The target was an Arc-like DNA binding domain-containing protein from Clostridia.

Target sequence: MPEESKISKAQQKAVNKYVKNNYDRINVTFPKGQKKIIRDHARRHGESVNAFIVRSVNERMEREQ

Starting minibinder sequence: GPPPLSPEEELLLAAEQLAEQGALGDYGDEDDEDAEYWTRTVFIPKRDTPLARLIERLSRLNDEMGDPEAAKAALRAELRAQQ

The two are predicted to dock like this:
Amino acid sequence: MPEESKISKAQQKAVNKYVKNNYDRINVTFPKGQKKIIRDHARRHGESVNAFIVRSVNERMEREQ
Amino acid sequence: GPPPLSPEEELLLAAEQLAEQGALGDYGDEDDEDAEYWTRTVFIPKRDTPLARLIERLSRLNDEMGDPEAAKAALRAELRAQQ
Repeated sequence: MPEESKISKAQQKAVNKYVKNNYDRINVTFPKGQKKIIRDHARRHGESVNAFIVRSVNERMEREQ
Repeated sequence: GPPPLSPEEELLLAAEQLAEQGALGDYGDEDDEDAEYWTRTVFIPKRDTPLARLIERLSRLNDEMGDPEAAKAALRAELRAQQ
């Protein structure tokens, strides 16, 4: 199936630029055991780990104004 | 030359690249059982866009299926069925 992932260097560069222009990125660090706890919690709330973290920060900031 | 990717194909590839860069949560730390810490990249959409919606859907599929390749295939199948 050679047609999978067959994009040119120019197309890949354009995709990377689009991503950079539309997202901010931060790195967060947790103790190793927290990975499973955070993932399980996000799953119970029907969302990705990424969305859970973003929403949790936004909700706290909203609450503390 | 060859035709460019459609806007839909570009969006899907961008979503898959973000997932591989850590948006799926489990990417990249299976090999280090001795690490005391886990670091991940969190992607924060600047606005509600079709890309942001695709990333959220892909991330949820990956969380449910536990397999990024299966999640990508499932997303592609969902998008085809909507046509």

All structures and binding effects were computed rather than measured, and may be mistaken.

With L13Y+P45I+D63E, predicted binding stayed put. In the binder's first helix, Leu13 had rested against target Ile7, and the larger tyrosine also reached Ser5 and Val15. In its second helix, Glu63 formed a salt bridge with target Arg43, but in its strand, Ile45 loosened the contact that proline had made with target Tyr23. Gains and losses may have cancelled, and the starting design remained the baseline.

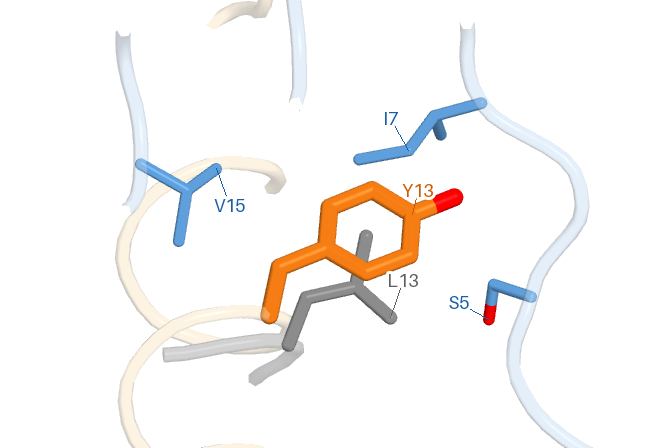
L13Y is shown with target Ser5, Ile7 and Val15, with the old side chain gray, the new one orange and target residues blue. These views use one predicted model apiece and draw its polar contacts as dashes; some don't hold up in repeat predictions, and the text doesn't count them.

Checked in silico, Y37D+R47P+A73R looked like a wash. At binder strand position 37, aspartate kept tyrosine's contact with target Thr29 but not with Pro31. Proline in the following loop removed Arg47's hydrogen bond to target Asn22, while position 73, in the third helix, stayed off the interface. The lost contacts appeared dispensable, and the baseline was unchanged.

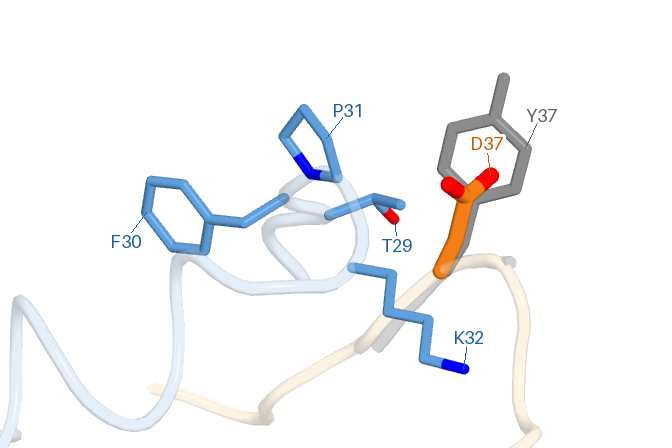
Y37D is shown with target Thr29, Phe30, Pro31 and Lys32.

Compared with the baseline, P4Q+L13M+E56I was predicted to preserve affinity. Binder position 4 lost a marginal contact with target Gln11, and position 13 exchanged target Ile7 for Val15. In the second helix, isoleucine gave up Glu56's hydrogen bond to target Ser48 and its contact with Ala51. None of these replacements was kept.

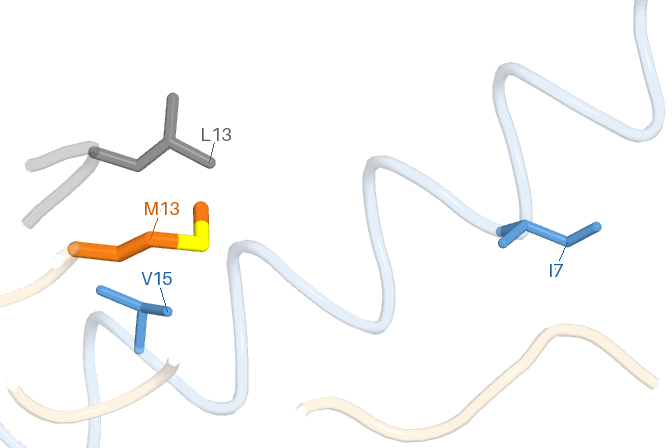
L13M is shown with target Ile7 and Val15.

The E56D variant, modelled with the target, was seemingly a stronger binder. Aspartate retained the hydrogen bond to target Ser48 without glutamate's contact with Ala51. Elsewhere, binder Ile44 gained contact with target Val54, while binder Asp26 lost its salt bridge to target Lys35. The shorter, less flexible acid may have held the serine at a lower entropic cost. E56D entered the baseline.

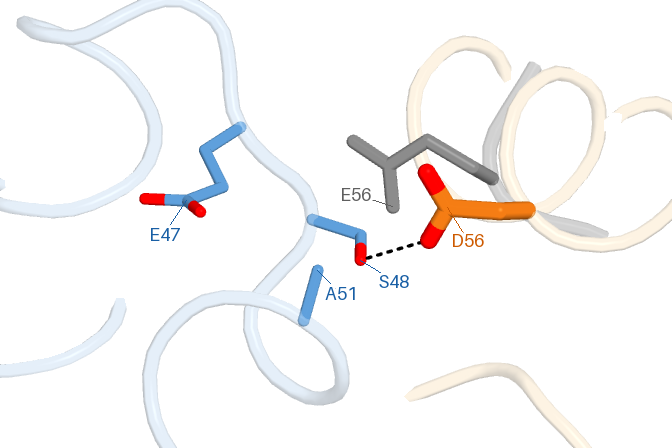
E56D is shown with target Glu47, Ser48 and Ala51.

The computed effect of D26M on binding was favorable. Binder Asp26, in the loop after the first helix, had only grazed target Lys35 and Val49, and methionine made no lasting contact, so local interactions did not explain the gain. The effect may have been indirect, since the backbone of binder Gln21 now hydrogen-bonded to target Gln12 and binder Leu24 met target Val19. D26M was carried forward.

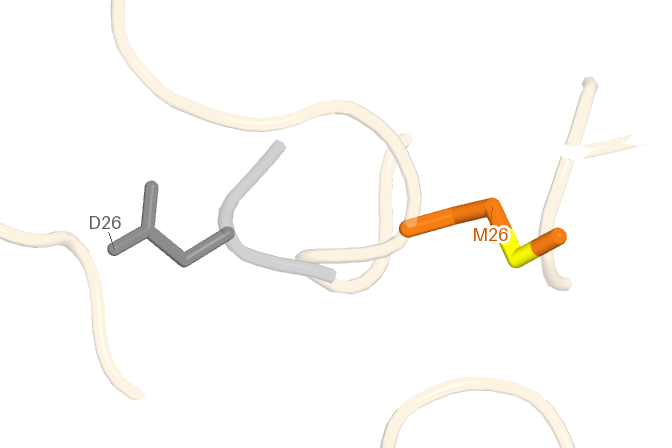
D26M is shown with the old binder laid onto the new pose and no target residue near enough to draw.

With D31E, predicted binding held steady. Asp31, in the same binder loop, had formed a salt bridge with target Lys35, whereas glutamate found no stable partner. That ion pair apparently contributed little, as is common for exposed charges on flexible loops. The baseline kept Asp31.

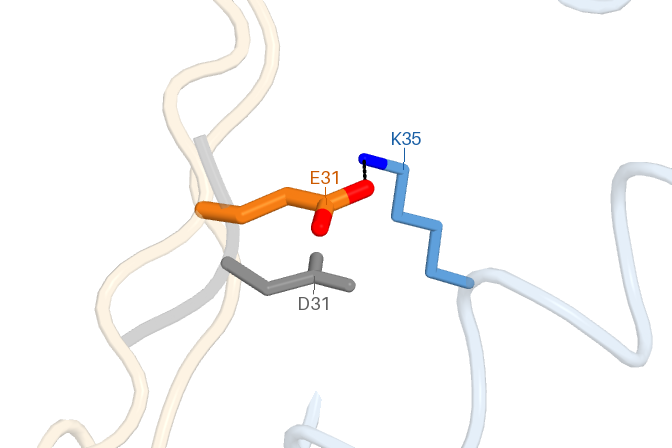
D31E is shown with target Lys35.

In silico, L24V+I55D+D63Q looked like a severe downgrade. Valine lost binder Leu24's contacts with target Val19 and Tyr23, and Asp55 put a charge where isoleucine had brushed that same tyrosine. Binder Asp63 had lain against target Val49 and hydrogen-bonded to its backbone, whereas glutamine only skimmed target Arg55. The pose shifted, no single replacement could be blamed, and all were discarded.

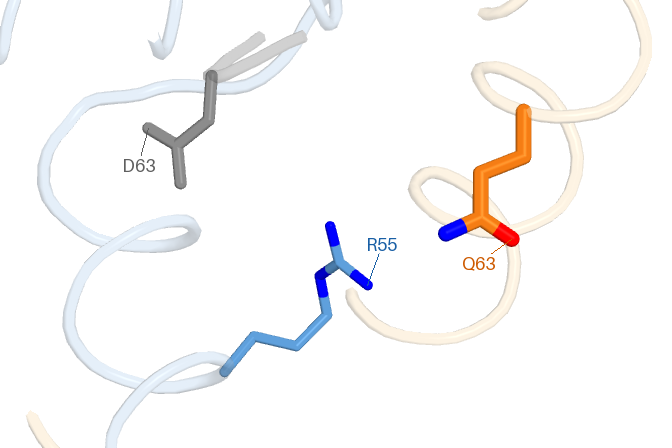
D63Q is shown with target Arg55, with the old binder laid onto the new pose.

Relative to the baseline, A35D+R40M+E64D was predicted to reduce affinity. Met40 preserved the binder strand's backbone pairing with target Val28 and its contact with Val49, and loop position 35 stayed at the fringe of target Lys32. The shorter Asp64 largely withdrew from target Arg43, which Glu64 had contacted. That withdrawal or the more negative net charge may have mattered, but the round did not separate them, and the set was dropped.

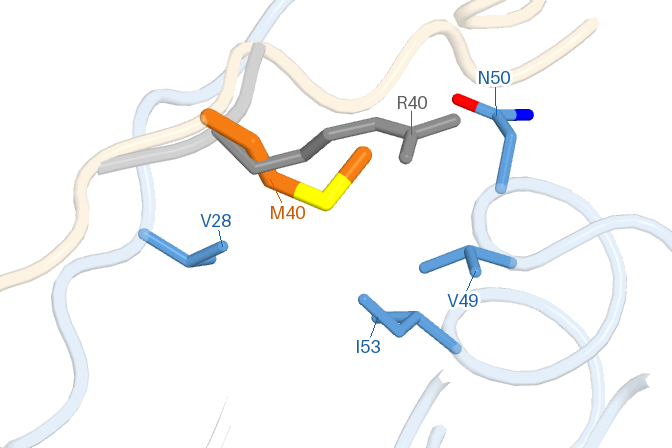
R40M is shown with target Val28, Val49, Asn50 and Ile53.

Modelled in the complex, the E36P variant was seemingly no different as a binder. This loop residue, just before the binder's strand, made a backbone hydrogen bond to target Lys32 in both forms. Proline retains the carbonyl that can accept such a bond, which probably explained the tolerance. The baseline stood.

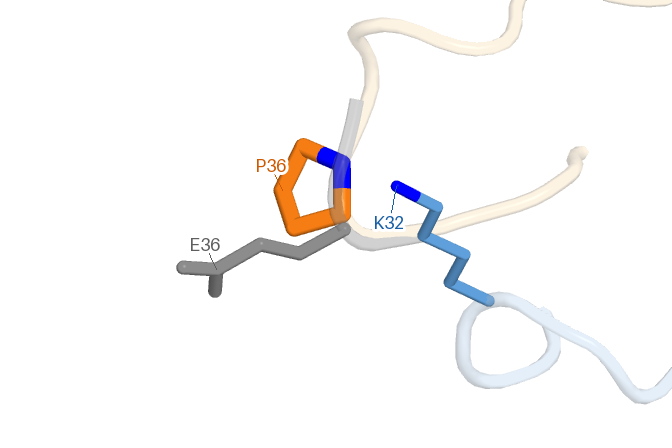
E36P is shown with target Lys32.

The predicted effect of D63L on binding was strongly unfavorable. Leucine lay against target Gly46 and Glu47 instead of Val49, and its side chain could not reproduce aspartate's hydrogen bond to the Val49 backbone. Contacts along the binder's first helix also rearranged. This isolated replacement suggested that Asp63 was a polar anchor for the second helix, and aspartate was retained.

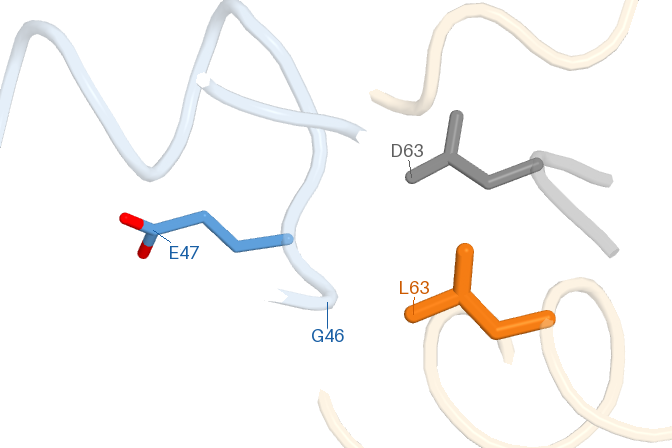
D63L is shown with target Gly46 and Glu47, with the old binder laid onto the new pose.

With T41W+L51A+S59F, predicted binding went up. In the binder's strand, tryptophan lost threonine's hydrogen bond to target Asn27 but spread across Arg25, Ile26 and Asn27. In the second helix, Ala51 largely released leucine's contact with target Tyr18, while Phe59 settled against target Asn50, where serine had only grazed Ser48. The binder's N-terminal loop also gained contacts with target Ser8 and Gln11. Burial of more surface by the aromatic rings may have helped, although neither was tested alone. All three replacements joined the baseline.

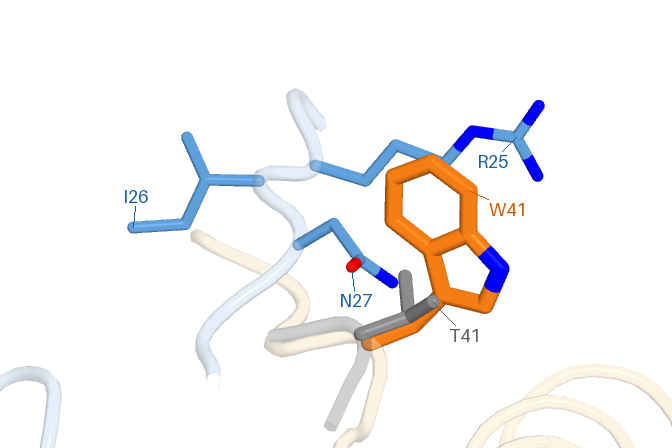
T41W is shown with target Arg25, Ile26 and Asn27.

Evaluated in silico, M26D+Y37R+W41T looked like an upgrade. The restored binder Asp26 formed a salt bridge with target Lys35, and the restored Thr41 recovered its hydrogen bond to target Asn27. Binder Arg37 lay against target Thr29, as tyrosine had. The variant became the baseline, showing that neither Met26 nor Trp41 was required in this setting, although the gain could not be assigned to one replacement.

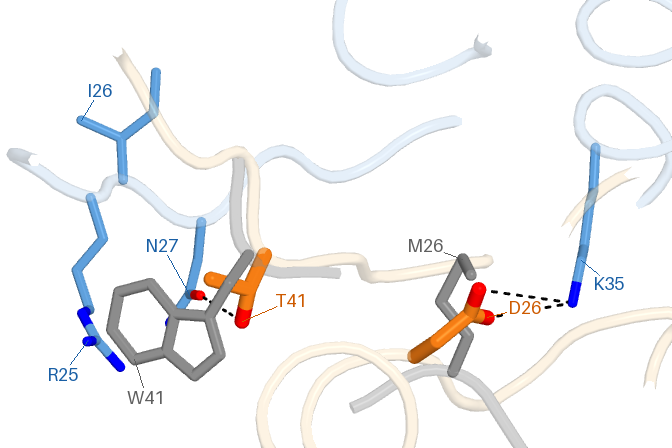
W41T and M26D are shown with target Arg25, Ile26, Asn27 and Lys35.

Against that baseline, L13I+D29K+A35R was predicted to reduce affinity sharply. Binder Ile13 kept leucine's contacts with target Ile7 and Val15. In the binder's loop, Lys29 loosened aspartate's contact with target Lys35, and Arg35 lost alanine's backbone hydrogen bond to target Lys32. The first helix also lost contacts with target Tyr18 and Asn16. Repulsion between the new positive charges and the target lysines was a plausible but unproven cause, and the set was rejected.

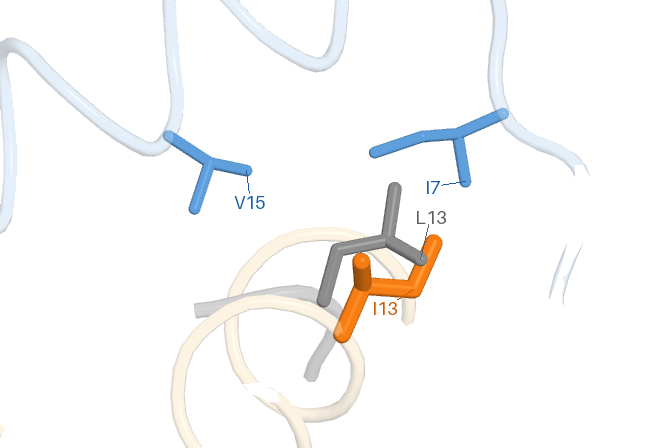
L13I is shown with target Ile7 and Val15.

The modelled F43I variant was seemingly a weaker binder. At this strand position, both residues contacted target Tyr23 and Arg25 and made a backbone hydrogen bond to Asn50, so the contacts did not explain the decline. A flat aromatic ring may fit against tyrosine and arginine better than a branched aliphatic group does. Binder Phe43 stayed.

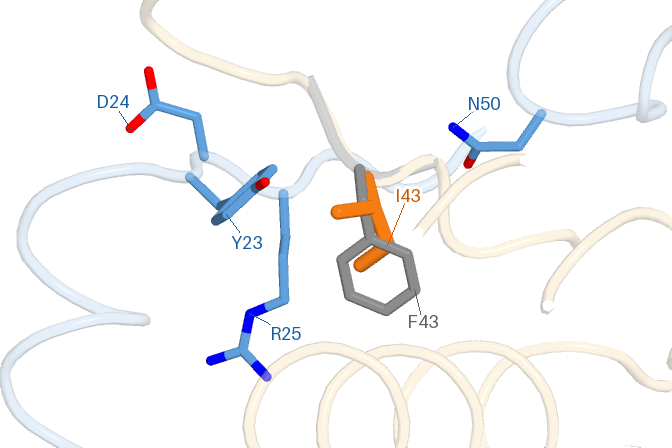
F43I is shown with target Tyr23, Asp24, Arg25 and Asn50.

For V42Y, the computed effect on binding was unfavorable. Tyrosine kept the binder strand's backbone pairing with target Ile26 and valine's contacts with target Val28 and Ile53, and additionally reached Phe30 and Asn50. The large ring and its polar hydroxyl may have crowded a hydrophobic site that valine already fitted. The baseline kept Val42.

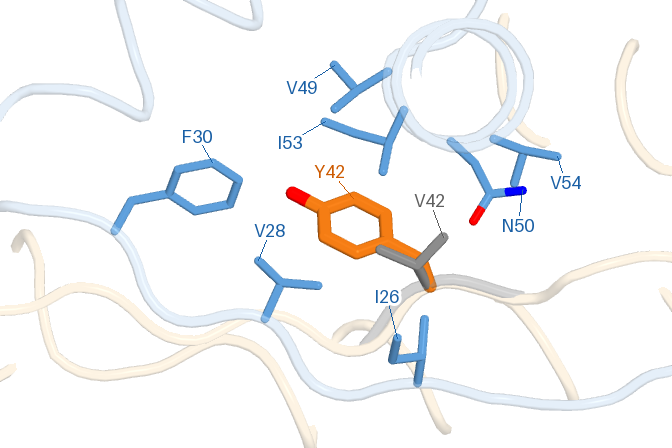
V42Y is shown with target Ile26, Val28, Phe30, Asn50 and Ile53.

With D63N, predicted binding fell steeply. Asparagine made a backbone hydrogen bond with target Arg43 but lost both of the ways in which aspartate had engaged target Val49, and contacts near the binder's N-terminus also disappeared. Because the two side chains are nearly the same size, the result pointed to the charged carboxylate, a strong acceptor for a backbone amide, as the important feature. Binder Asp63 was kept.

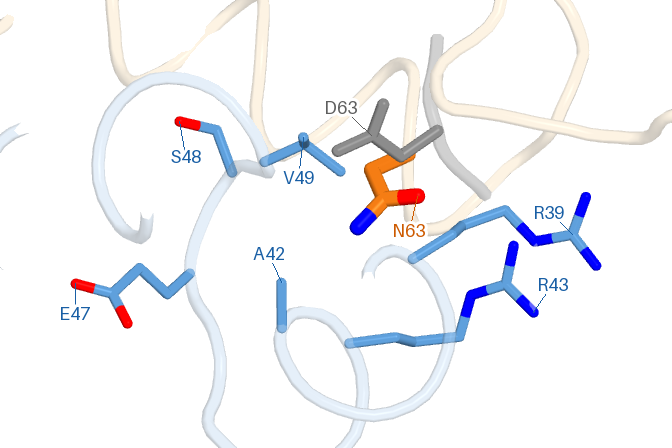
D63N is shown with target Arg39, Ala42, Arg43, Glu47, Ser48 and Val49.

Checked in silico, L5N+T39W+F59H looked like a major downgrade. In the binder's N-terminal loop, Asn5 lost leucine's contact with target Gln11, and neighboring binder residues Pro2 and Pro3 lost their contacts too. In the strand, Trp39 lay against target Thr29 without threonine's hydrogen bond, while binder His59 still met target Asn50 as phenylalanine had. Release of the loop or bulk in the strand could have contributed, but neither was isolated. The baseline was left unchanged.

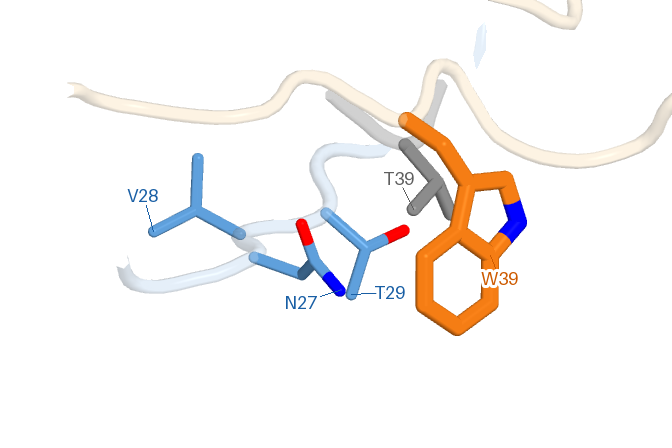
T39W is shown with target Asn27, Val28 and Thr29.

The best design overall carried Y37R+L51A+E56D+S59F and was predicted to bind far better than the starting minibinder.

Final sequence: GPPPLSPEEELLLAAEQLAEQGALGDYGDEDDEDAERWTRTVFIPKRDTPAARLIDRLFRLNDEMGDPEAAKAALRAELRAQQ

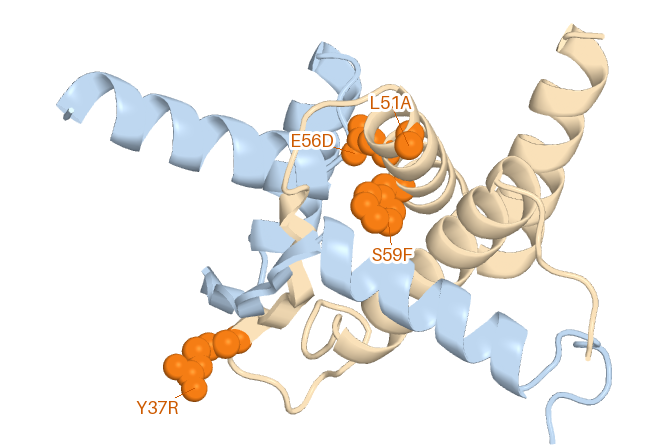
The final complex is shown with the target pale blue, the binder pale orange and side chains that differ from the start as orange spheres.

Overall, the predictions favored a binder strand, residues 37 to 45, paired backbone to backbone with target Asp24, Ile26, Val28 and Phe30. Along it, they preferred a compact hydrophobic Val42 against target Val28 and Ile53, and an aromatic Phe43 against target Tyr23 and Arg25. Binder Thr39 and Thr41 supplied hydrogen bonds to target Thr29 and Asn27, and binder Trp38, which was never varied, lay against target Phe30, Gln34, Lys35 and Ile38.

In the binder's second helix, the models favored short acids: Asp56 at target Ser48 and, most clearly, Asp63 at the backbone of target Val49. Binder Phe59 against target Asn50 was supported only as part of a combination. The first helix presented leucines to target Ile7, Val15, Val19 and Tyr23, and an acidic binder loop faced target Lys32 and Lys35, tolerating the replacements tried at positions 31 and 36. The predictions argued against a neutral residue at binder position 63, a bulky ring at 42 and loss of the ring at 43, and more tentatively against positive charges at 29 and 35.